# Nanobody substitutions against a Nonomuraea anti-sigma regulatory factor

The target was an anti-sigma regulatory factor (Ser/Thr protein kinase) from Nonomuraea: MPLRCAITADLSLLRSRLHAFALSSGFSGERANDLIIAINEAAANILEHGTGSGVLTARRDAHGIWVEIVEPGGTLTADHLPPSDPPASAVRGFGLWIIRRLCDVVTVDHPDGHPRLRVHMSDTT

The starting nanobody, numbered sequentially rather than by antibody convention, was: QLQLVESGGGLVQAGGSMRLSCAASRNILNYTMGWHRQAPGKQRELVAKIIYKFTGYADSVKGRFTISRDNTKNTVYLQMNSLKVEDTAVYYCAAGASDGKPHYWGQGTQVTVSS

All structures and binding effects here were computed, and none was measured in an experiment.

## S98→Q

We begin in the binder's CDR3, where S98 hydrogen-bonded to target E41. With glutamine there, the candidate came out behind in the prediction, so the start remained the working design. No reliable pose emerged; perhaps the longer side chain did not fit.

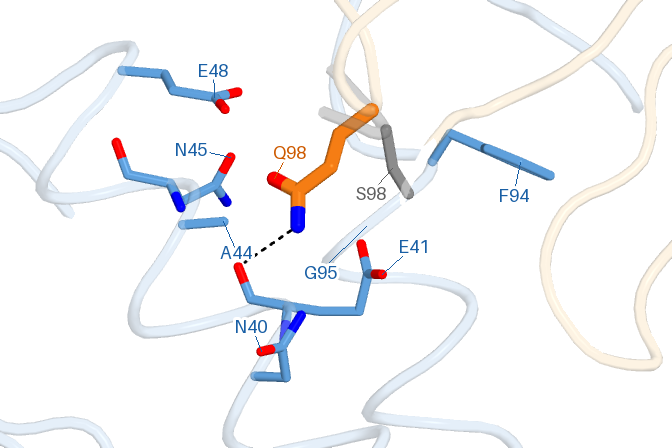
S98→Q near target E41, E48 and F94, with the old side chain gray, the new one orange and target residues blue. Throughout, dashed lines are the polar contacts of just the one model drawn; some don't hold up in repeat predictions, and the text doesn't count them.

## N30→F

In CDR1, N30 rested against target R15. Phenylalanine was predicted to improve binding greatly and entered the working design. Its ring kept R15 and added target I36, I37 and N40, probably covering a hydrophobic helical patch that asparagine could not. Binder I51 and Y52 also gained contacts with target I98 and L102, respectively.

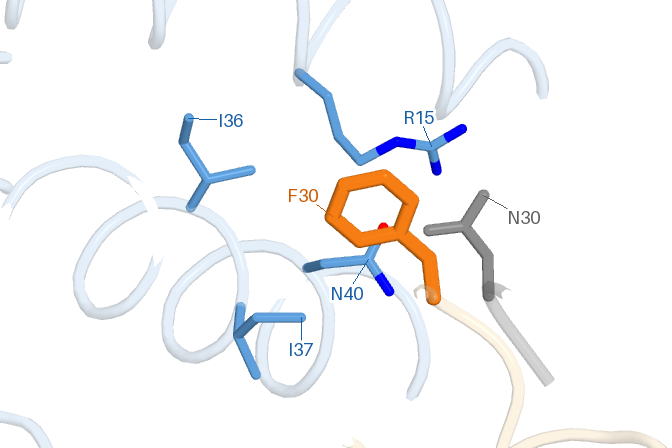
N30→F beside target R15, I36, I37 and N40.

## G56→A

G56, in CDR2, only grazed target A90 and F94. Alanine left the prediction essentially level and was not kept. Its methyl group met target A88 and F94, apparently to little benefit.

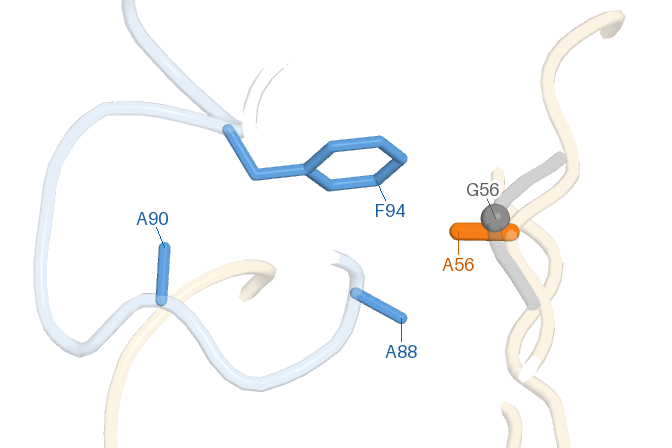
G56→A with target A88, A90 and F94.

## I51→V, F54→Y, G56→E and S98→D

Here four substitutions came together. Binder I51 touched target F94 and I98, while F54 lay against target W97, I98, R101 and L102. Binder G56 skimmed target A90 and F94, and S98 bonded to target E41.

The candidate fell far behind in the prediction, with no dependable pose. New acidic groups near target E41 and hydrophobic F94 may have been unfavorable, but no single substitution could be blamed.

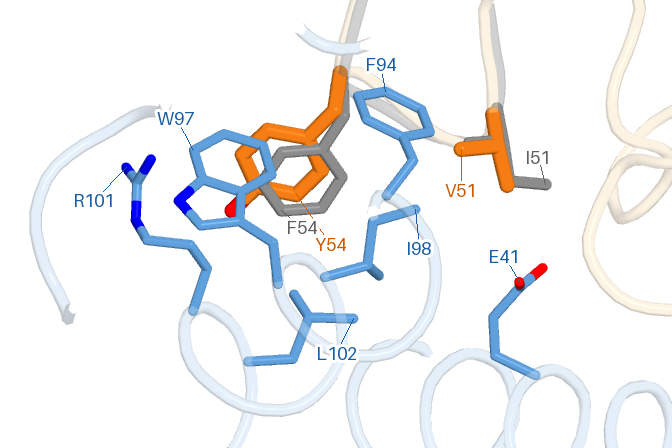
F54→Y and I51→V, overlaid on the earlier pose, near target F94, W97, I98 and L102.

## T32→S

T32, in CDR1, made only glancing contact with target E41. Serine was predicted to impair binding. It held no stable target contact, and binder I51 lost target F94, suggesting that threonine's methyl group helped position its neighbors.

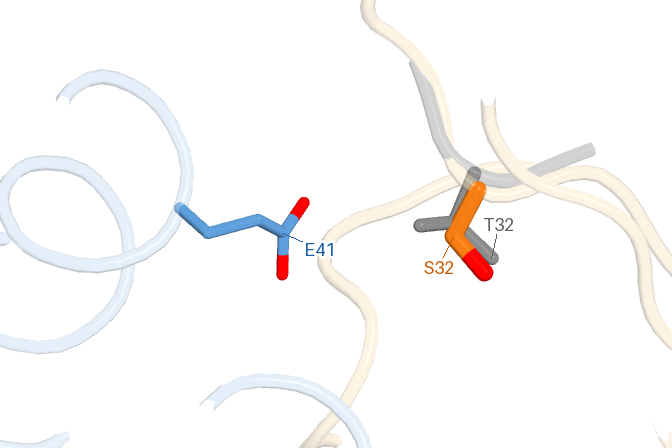
T32→S near target E41.

## A97→P

A97, in CDR3, brushed target A44 and E48. Proline came out ahead in the prediction and was carried forward. It settled against target E48, while binder Y52 gained a hydrogen bond to the backbone of target D34. Proline restricts backbone motion, so it may have steadied CDR3 in a suitable shape.

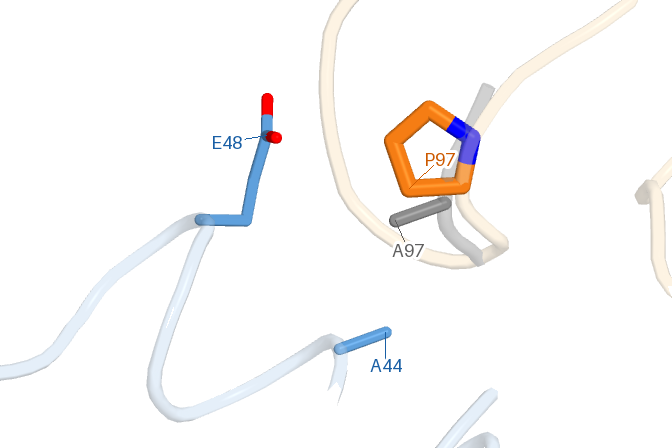
A97→P with target A44 and E48.

## G56→A alongside P97

With P97 in place, binder G56 still scarcely reached target A90 and F94. Alanine again made no real difference to the prediction, and glycine stayed. The methyl group touched target F94, seemingly too small a gain to matter.

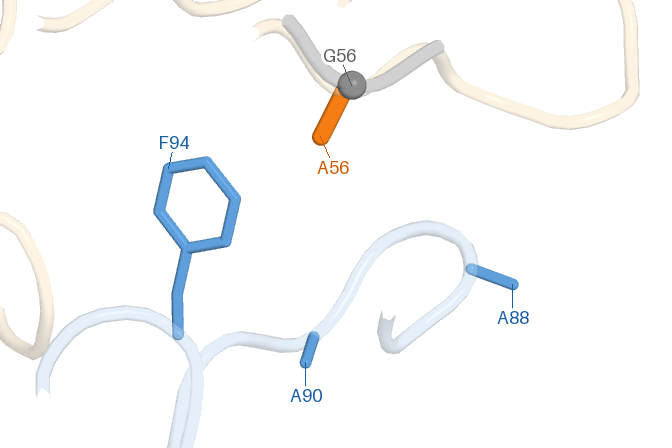
G56→A near target A88, A90 and F94.

## K53→R

K53, in CDR2, formed salt bridges with target E30 and D34. Arginine put the candidate behind in the prediction. Both bridges survived, but binder Y52 lost its bond to the backbone of target D34. The bulkier charged group may have disturbed its neighbor in this setting.

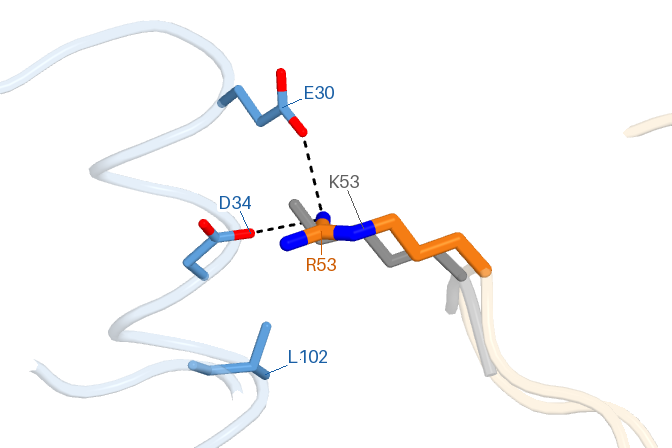
K53→R with target E30, D34 and L102.

## D99→V

D99, in CDR3, hydrogen-bonded to the backbone of target G93, F94 and G95, nestling against the first two, while its own backbone bonded to target H49. Valine was predicted to impair binding.

It traded those bonds for a backbone bond to target E41 and contacts with E41 and F94. Among other rearrangements, binder P97 lost target E48, and S98 lost its bond to target E41. Aspartate had probably capped the exposed backbone amides at the start of a target helix, which valine cannot do.

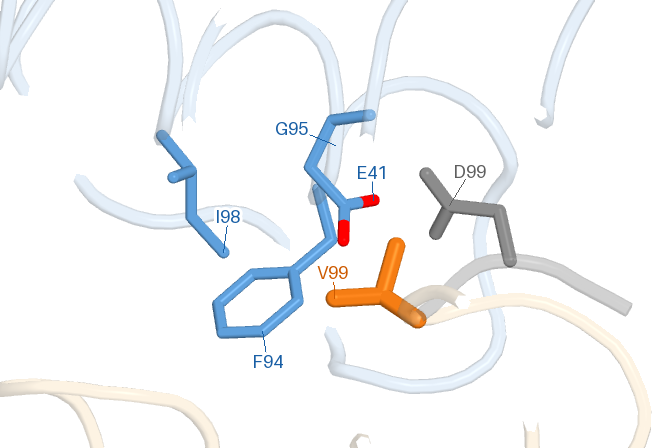
D99→V near target E41, F94 and G95, with the old binder overlaid on the new pose.

## S98→K

This candidate placed lysine at binder S98, the hydrogen-bond partner of target E41. It came out far behind in the prediction. Lysine reached target A44 and formed a salt bridge with target E48, but binder P97 lost E48, and binder D99 lost its bonds to target H49 and G95. The new charge pair apparently could not repay the disruption from a long side chain.

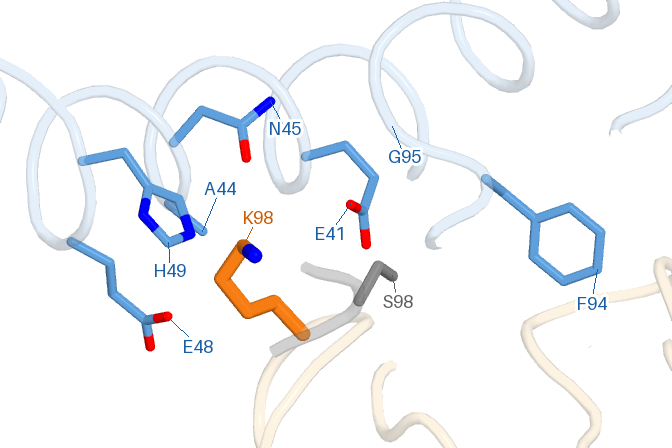
S98→K among target E41, A44, E48 and H49.

## F30→Y, K49→F, Y52→I and Y57→L

Binder F30 lay against target R15, I36 and I37, K49 against target F94, and Y57 just within reach of target A90. Binder Y52 contacted target N33, D34, I37 and L102, bonding to both the side chain and backbone of D34.

Together, the substitutions were predicted to impair binding severely. Y30 kept the old contacts, F49 added target A90, and L57 had no lasting partner. I52 retained only target I37 and L102, and binder K53 lost its bridge to D34. Losing the bonds to D34 was a plausible cause, though it was not isolated.

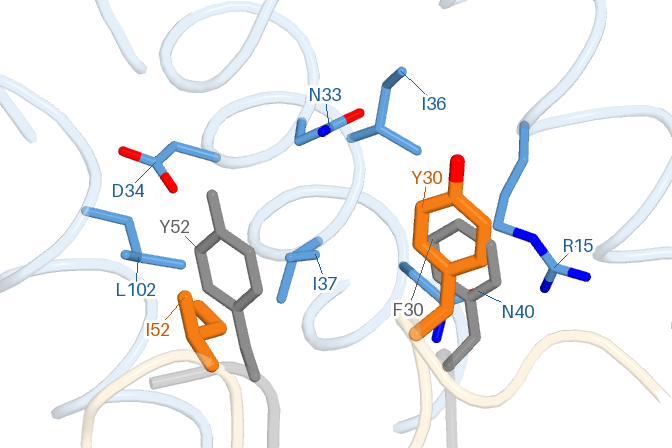
Y52→I and F30→Y with target R15, D34, I37 and L102.

## F30→Y, K49→L, Y52→T and S98→Y

Binder F30, K49 and Y52 started from those same contacts, and S98 from its bond to target E41. This combination finished far behind in the prediction.

The pose shifted. Y30 bonded to target N33 and L49 kept target F94, but T52 and Y98 hardly engaged the target. Binder K53 lost its bridge to target D34, and binder I51 and F54 lost hydrophobic contacts, so the damage may have had several sources.

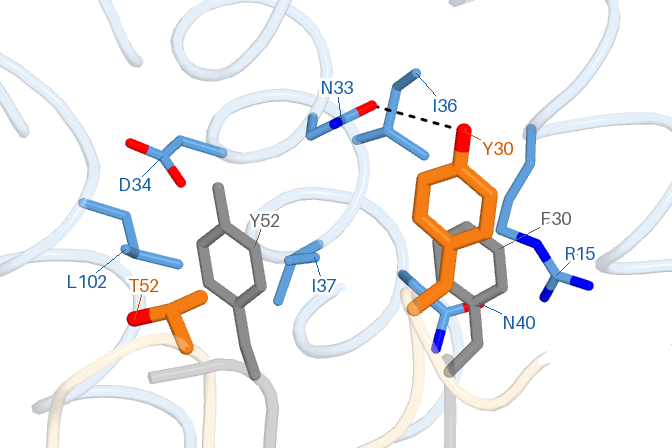
F30→Y and Y52→T with target R15, N33, D34 and I37.

## D99→G

Glycine removed the side chain through which binder D99 held the backbone of target G93, F94 and G95. The substitution was predicted to impair binding. G99 made only a backbone bond to target E41, and binder S98 lost its own bond there. As with valine, the missing carboxylate was the likely reason.

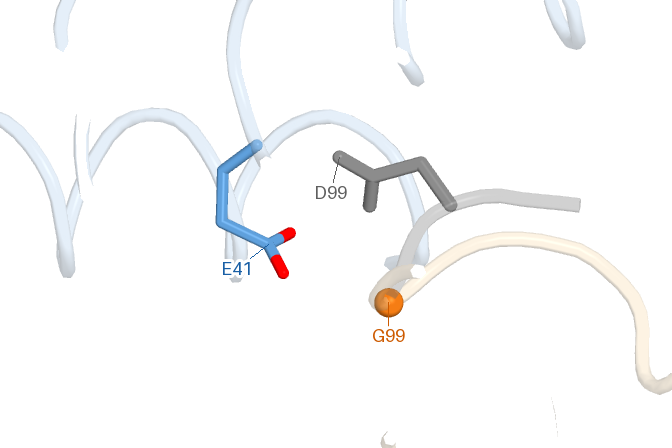
D99→G near target E41, with the old binder overlaid on the new pose.

## F54→W

F54, in CDR2, sat against target W97, I98, R101 and L102. With tryptophan, the candidate came out far behind in the prediction. Those partners remained, but binder K49 lost target F94, and Y52 lost target N33 and its bond to the D34 backbone. The larger ring may have pushed the surrounding CDR2 out of place.

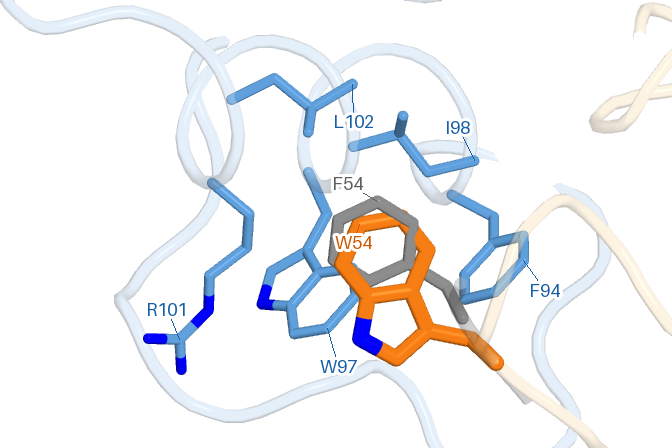
F54→W against target W97, I98, R101 and L102.

## I51→L, K53→R, G56→A and Y57→N

These substitutions all lay in CDR2. I51 touched target F94 and I98, and K53 paired with target E30 and D34. G56 grazed target A90 and F94, and Y57 grazed A90.

The candidate came out ahead in the prediction and became the working design. L51 added target E41, R53 bridged only to target D34, A56 met target V91 and F94, and N57 brushed V91. Binder K49 gained a bond to the backbone of target V91, and T32 reached target F94.

A closer fit around V91 and F94 may explain the gain. Alone, however, R53 had been unfavorable and A56 neutral, so the credit belonged to the set.

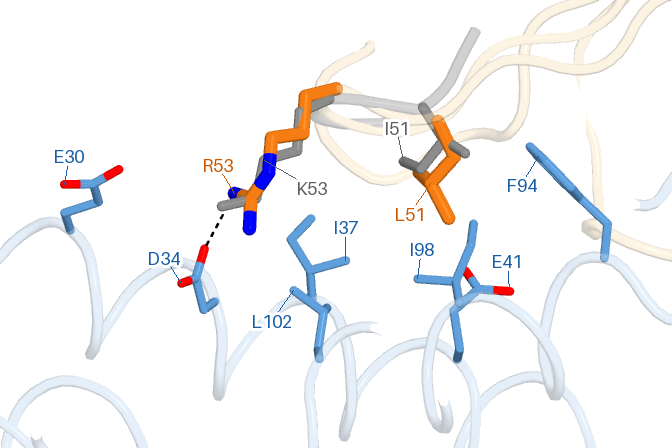
I51→L and K53→R with target D34, E41, F94 and I98.

## F30→N

Binder F30 now covered target R15, I36, I37 and N40. Restoring asparagine was predicted to impair binding, so phenylalanine stayed. N30 reached only R15, and binder Y52 lost target N33 and its bond to the D34 backbone. The ring thus seemed both to cover the helix and to support Y52.

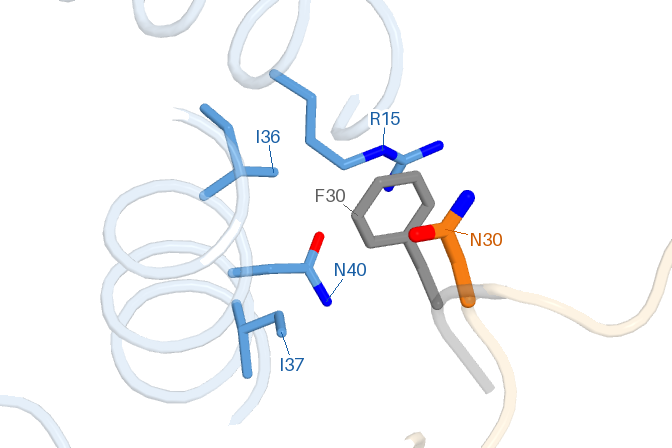
F30→N beside target R15, I36, I37 and N40.

## What this target wanted from a binder

The best design carried N30→F, I51→L, K53→R, G56→A, Y57→N and A97→P. It came out far ahead of the start in the prediction, with a confidently modelled interface.

Its sequence was: QLQLVESGGGLVQAGGSMRLSCAASRNILFYTMGWHRQAPGKQRELVAKILYRFTANADSVKGRFTISRDNTKNTVYLQMNSLKVEDTAVYYCAAGPSDGKPHYWGQGTQVTVSS

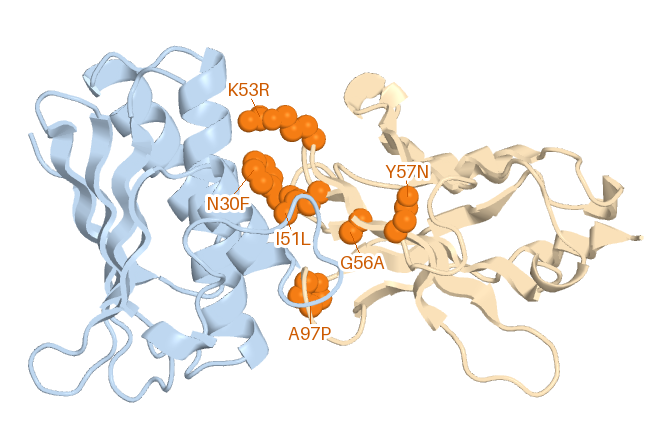
The final complex, with the target pale blue, the binder pale orange and side chains that differ from the start as orange spheres.

The predictions favored well-fitted hydrophobic groups on the target's helices: binder F30 over target I36 and I37, an aliphatic residue at binder position 51 on target F94 and I98, and binder F54 against target W97, I98 and L102. They also favored proline at binder position 97, which joined H103 in contacting target E48.

The preferred polar anchors were binder Y52 and a positive residue at 53 for target D34, the small S98 for target E41, and D99 for the backbone of target G93 to G95. Binder K49 and A56 engaged target V91, with T32 beside target F94.

The predictions disfavored asparagine at binder position 30, serine at 32, tryptophan at 54, long side chains at 98 and loss of the carboxylate at 99. Even a substitution that kept its own contacts could fall behind when its neighbors lost theirs.